The target was a halobacterial FMN-binding protein related to pyridoxamine 5'-phosphate oxidase, or possibly one domain of it. The site lay across its β-strands and the neighboring loops and helices: a largely hydrophobic surface with a polar, basic rim. The binder was a helical minibinder of 86 residues. Nothing was measured experimentally; all structures and binding effects were computed.

Target sequence: MEIVENTLESSIDEVLARPLFCFLGTTAPTGEPRVSPLWFLWEDEYVWILGDTVGKSYTGRIEARPESAVAVVDAEPTSGRVHHVGMRGRAELVALDADRVRRLLGNYLGDDPDQWDPRFVDLDPERWSFVRFSPETVVARDQSFAPSLADE

Starting binder: GVEFWEDFYEQFKLVYQEFEEEGFLGDEELKQQLLDLMQQYKEELQKLENDPVVQQGGQNPELDQKLFILMNQIFEVAQKIMMKNQ

The binder met the target mainly through helices 1 and 4. Early in helix 1, F4 lay against target V82 and Q143, while L14, V15 and F19 together covered target F23, P33, V35 and P37. Binder E18, E21 and E22 faced the rim formed by target R34, S36, K56, S57 and R61. Helix 4 ran from F68, beside target P77 and F145, to M83, beside target W39. Each mutant was compared with its parent, the best design up to that point.

## Mutant 1: position 64

The mutation of D to M at position 64 left predicted affinity essentially unchanged, and it was not kept. The aspartate, in helix 4, only grazed target F145, and the methionine could not be placed with confidence. A nonpolar side chain can suit an aromatic neighbor, but there was no evidence of such packing here.

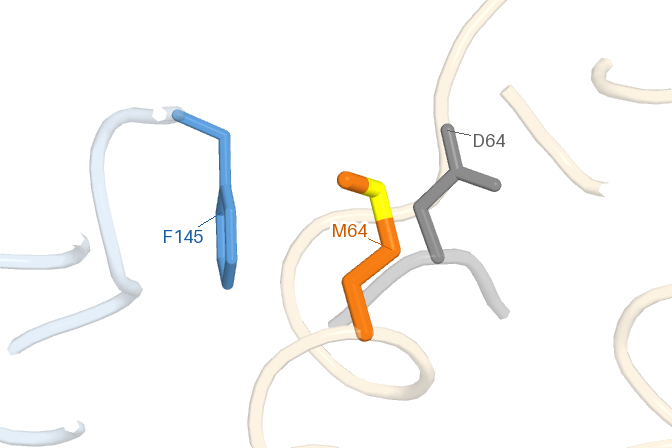
D to M at binder position 64 with target F145; the old side chain is gray, the new one orange and the target residue blue. In every panel, a dashed line is a polar contact in that particular model; the discussion ignores those that don't recur across predictions.

## Mutant 2: position 79

Changing Q to W at position 79 was computed to be neutral, so the glutamine stayed. From helix 4, Q79 rested against target F21. The larger indole kept that contact and also reached target W39 and Y108, while binder D64 settled against target F145. The contacts did not explain why this broader aromatic packing brought no benefit.

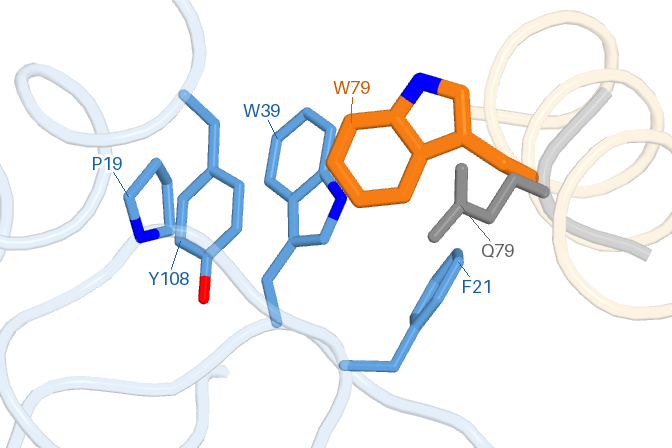
Q to W at binder position 79, with target P19, F21, W39 and Y108.

## Mutant 3: position 24

With F to L at position 24, predicted affinity held steady and the parent was retained. The phenylalanine, in the loop after helix 1, lay along target K56, whereas leucine hardly reached it. Binder D64 again gained contact with target F145. The packing between ring and lysine therefore seemed to contribute little.

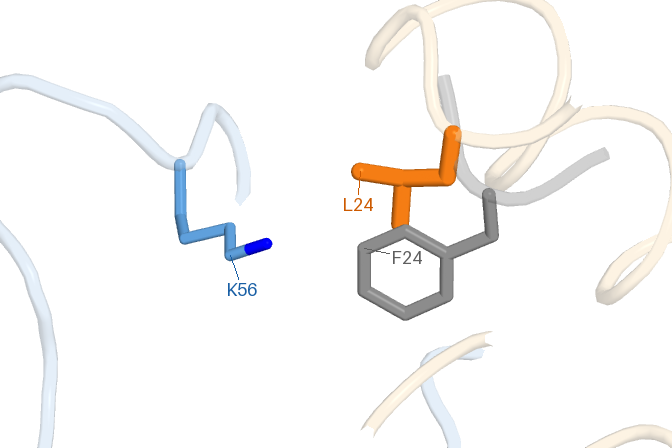
F to L at binder position 24, with target K56.

## Mutant 4: position 21

The mutation of E to D at position 21 was not expected to alter affinity appreciably and was set aside. Although shorter by a methylene, aspartate preserved the salt bridge from helix 1 to target R34. The long, flexible arginine could presumably accommodate either acid.

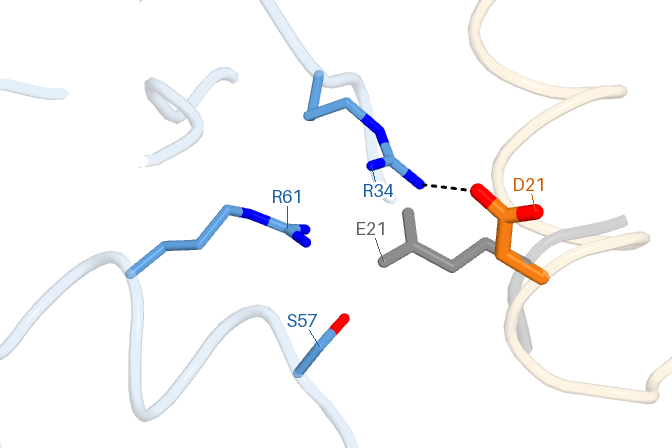
E to D at binder position 21, with target R34, S57 and R61.

## Mutant 5: position 79

Q to M at position 79 was predicted neither to stabilize nor to destabilize the complex, and the parent stood. Methionine leaned on target F21 as glutamine had. Elsewhere, binder D64 met target F145 and binder F68 met target A75. With an amide, an indole and a thioether all faring alike, this position appeared tolerant despite its aromatic surroundings.

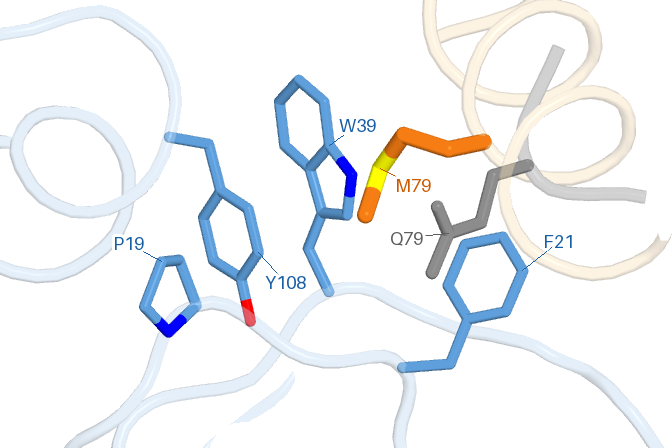
Q to M at binder position 79, with target P19, F21, W39 and Y108.

## Mutant 6: position 21

Predicted affinity stayed about level with E to H at position 21, which was not carried forward. The salt bridge to target R34 disappeared, leaving histidine in only glancing contact with target R34, S57 and R61, and binder D64 once more met target F145. The bridge was apparently dispensable, perhaps because exposed ion pairs often gain little over their interactions with water.

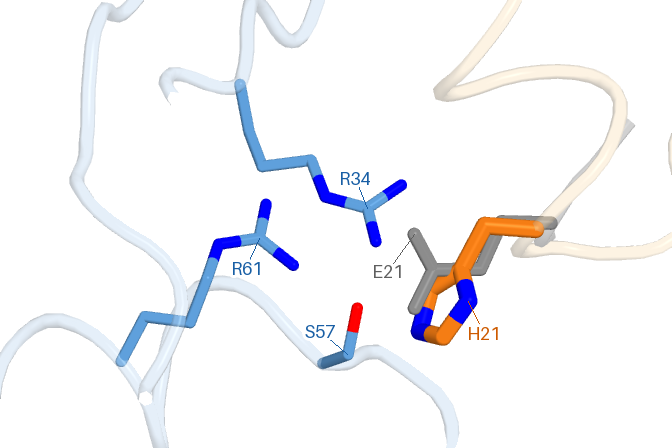
E to H at binder position 21, with target R34, S57 and R61.

## Mutant 7: position 68

With F to L at position 68, predicted affinity rose sharply, and this mutant became the parent. The phenylalanine had projected from helix 4 among target P77, G80, V82 and F145. Leucine kept those neighbors and added target A75. Nearby, binder Q65 formed a hydrogen bond to the backbone of target P77, and binder D64 met target F145. In helix 1, F4 reached target H84, though E18 lost its packing against target V35.

The smaller, branched side chain probably fitted this hollow better than a rigid ring, letting the surrounding residues seat more closely. The D64 contact was unlikely to account for the gain, since it had also appeared in neutral mutants.

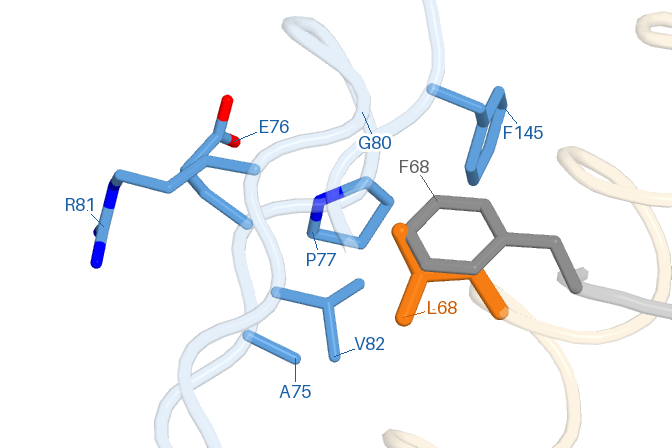
F to L at binder position 68, with target A75, E76, P77, G80, R81, V82 and F145.

## Mutant 8: position 18

E to P at position 18 was predicted to destabilize the complex severely, so the L68 parent was retained. The glutamate had formed salt bridges with target R34 and R61 and lay against target S36, to which it was hydrogen-bonded. No reliable placement emerged for proline. It has no carboxylate to replace those interactions and no backbone NH to support helix 1, so both lost contacts and a distorted helix may have contributed.

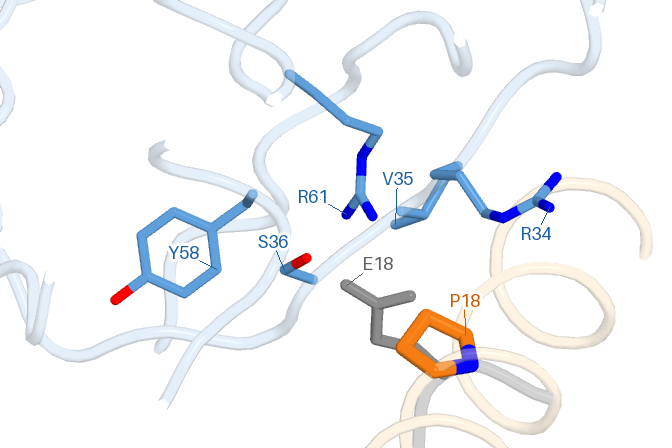
E to P at binder position 18, with target R34, V35, S36, Y58 and R61.

## Mutant 9: position 22

Changing E to S at position 22 was computed to be strongly unfavorable, and the mutation was dropped. From the end of helix 1, glutamate had run alongside target K56 and hydrogen-bonded to both the backbone and side chain of target S57. Serine made no persistent contact with the target, and the backbone hydrogen bond between binder Q86 and target R119 also vanished. Serine can form hydrogen bonds, but it probably lacked the reach and charge that suited this basic rim.

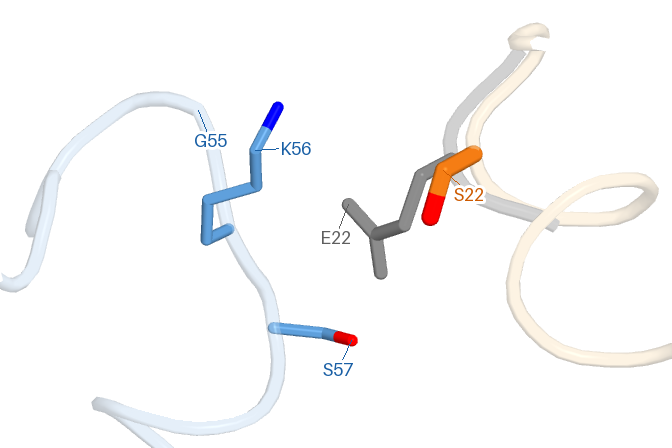
E to S at binder position 22, with target G55, K56 and S57.

## Mutant 10: position 83

Predicted affinity fell steeply with M to E at position 83, leaving the parent in place. Near the end of helix 4, methionine had nestled against target W39 and F120. Glutamate preserved the backbone hydrogen bond to target R119 but lost the aromatic packing. A carboxylate is costly to strip of water, and this patch seemed to need a nonpolar side chain even with an arginine nearby.

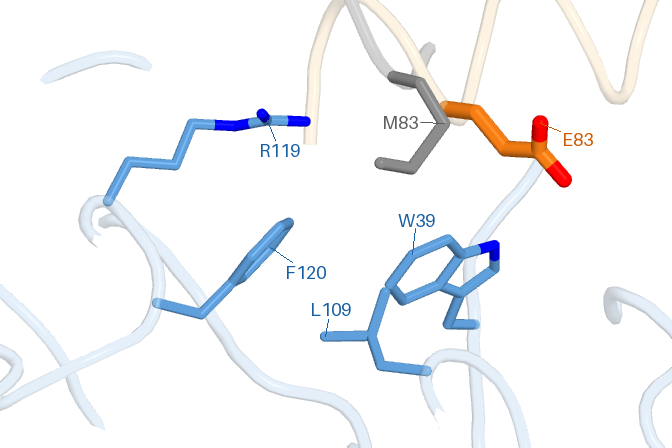
M to E at binder position 83, with target W39, L109, R119 and F120.

## Mutant 11: position 8

The mutation of F to M at position 8 was expected to enhance affinity, and it joined L68 in the new parent. The phenylalanine, in helix 1, had made no lasting contact with the target, whereas methionine reached target V73. Binder L68 also gained target E76, and binder N85 made a backbone hydrogen bond with target K56. In exchange, binder E18 lost its salt bridge to target R34 and its packing against S36, and binder N72 left target P77.

The flexible methionine may have reached a hydrophobic spot inaccessible to the ring, although the shifts elsewhere made it hard to assign the gain to a single contact.

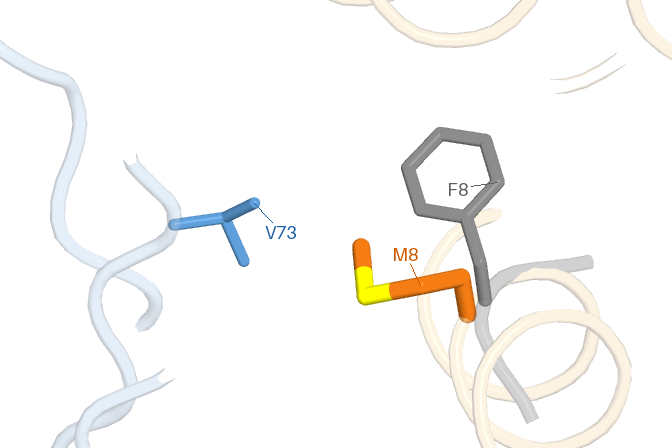
F to M at binder position 8, with target V73.

## Mutant 12: position 17

Q to R at position 17 made little difference to predicted affinity and was not adopted. The glutamine, in helix 1, had only brushed target R34. Arginine formed a salt bridge with target E32 but also brought its positive charge close to R34, against which binder E21 now packed. Attraction and repulsion may have roughly canceled.

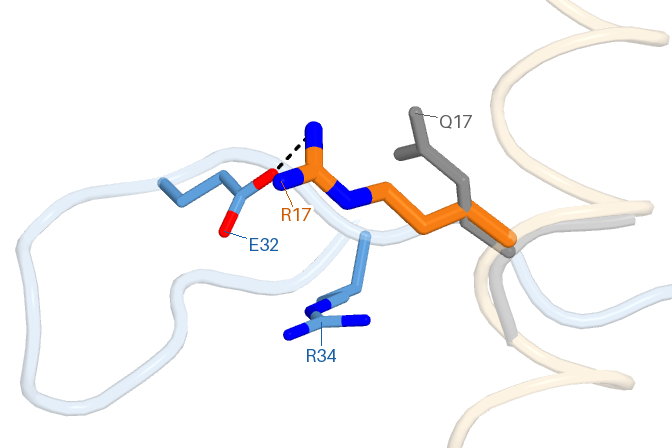
Q to R at binder position 17, with target E32 and R34.

## Mutant 13: position 24

Changing F to E at position 24 was computed to be neither favorable nor unfavorable, and phenylalanine remained. This loop residue traded packing against target K56 for a salt bridge with it. Binder E22 also gained a salt bridge to target R61, and binder F75 reached target F21, without evident benefit. Together with the earlier leucine, this suggested a permissive position at the edge of the interface.

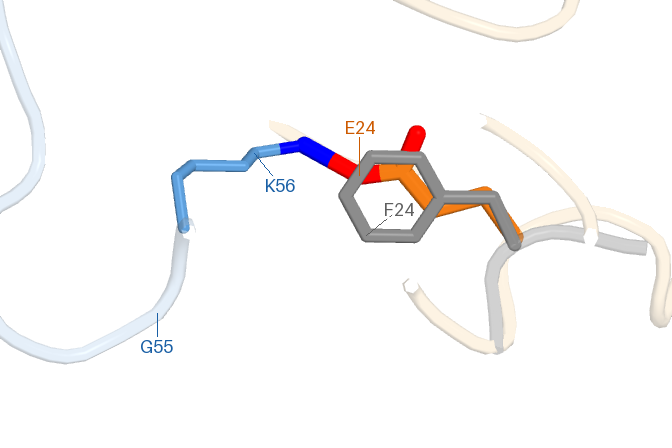
F to E at binder position 24, with target G55 and K56.

## Mutant 14: position 17

With Q to E at position 17, the complex was predicted to be about as stable as before, and the parent was kept. A faint contact with target R34 became a hydrogen bond involving the backbone, and binder E21 again packed against that arginine. Since neutral, positive and negative side chains performed similarly, position 17 probably contributed little.

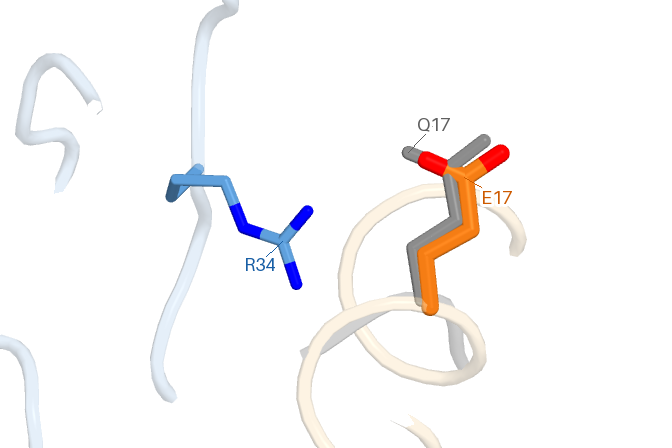
Q to E at binder position 17, with target R34.

## Mutant 15: position 18

E to K at position 18 was expected to reduce affinity greatly and was discarded. In the parent, glutamate touched target V35, hydrogen-bonded to target S36 and paired with target R61. The placement of lysine was uncertain, but its positive charge would be poorly suited to the nearby target arginines. Because lysine is comfortable in a helix, this result and the proline result together pointed to the importance of the glutamate's own interactions.

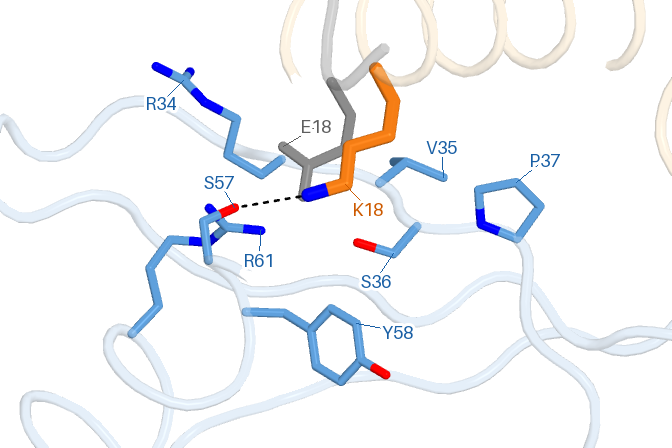
E to K at binder position 18, with target R34, V35, S36, P37, S57, Y58 and R61.

## Mutant 16: position 4

Predicted affinity fell with F to A at position 4, and the phenylalanine was retained. Its ring had spread from the start of helix 1 over target V73, V82, H84 and Q143, whereas alanine held no stable contact. Binder G1 lost its backbone hydrogen bond to target Q143, binder M8 left target V73, and binder L68 left target E76. A restored salt bridge from binder E18 to target R34 and a hydrogen bond from binder N72 to the backbone of target A75 did not compensate. The ring probably anchored this end of the helix and helped position its neighbors.

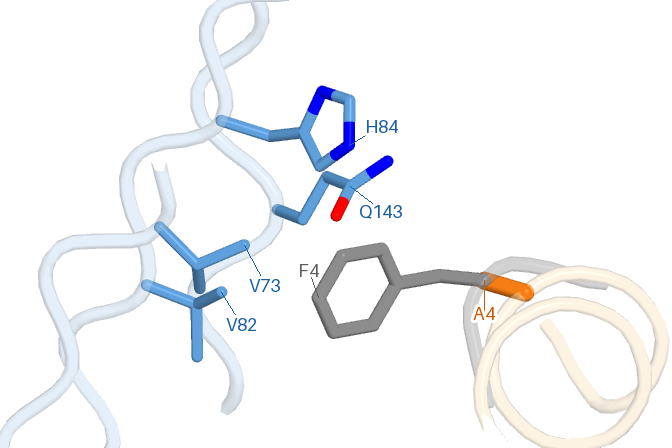
F to A at binder position 4, with target V73, V82, H84 and Q143.

## The design and its site

The best design overall was mutant 11, which carried F to L at position 68 and F to M at position 8. Its predicted affinity was far above that of the starting binder, and its interface was modeled with confidence.

Final binder: GVEFWEDMYEQFKLVYQEFEEEGFLGDEELKQQLLDLMQQYKEELQKLENDPVVQQGGQNPELDQKLLILMNQIFEVAQKIMMKNQ

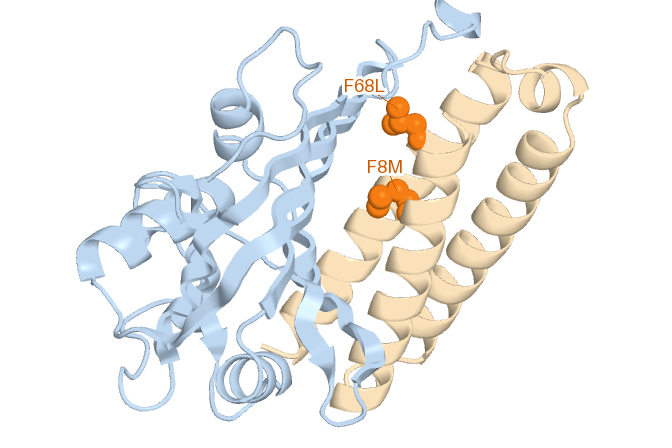
The final complex, with the target in pale blue, the binder in pale orange and the side chains that differ from the start as orange spheres.

Across the hydrophobic surface, the predictions favored nonpolar side chains matched to the local shape. These were a large ring at binder position 4, against target V73, V82 and H84; a flexible methionine at 8, reaching target V73; a compact leucine at 68, among target A75, P77, V82 and F145; and methionine at 83, against target W39 and F120. Binder L14, V15, F19, F75 and M82 also lined this surface, though they were never mutated.

At the basic rim, the predictions favored glutamate at binder position 18, engaging target S36 and R61, and at 22, engaging target K56 and S57. Binder positions 17, 21, 24, 64 and 79 tolerated the mutations tried, and extra contacts there brought no computed gain. The changes to avoid, by these predictions, were proline or a positive charge at 18, a short side chain at 4 or 22, and an acid at 83, while at 8 and 68 phenylalanine served less well than a slimmer hydrophobic residue.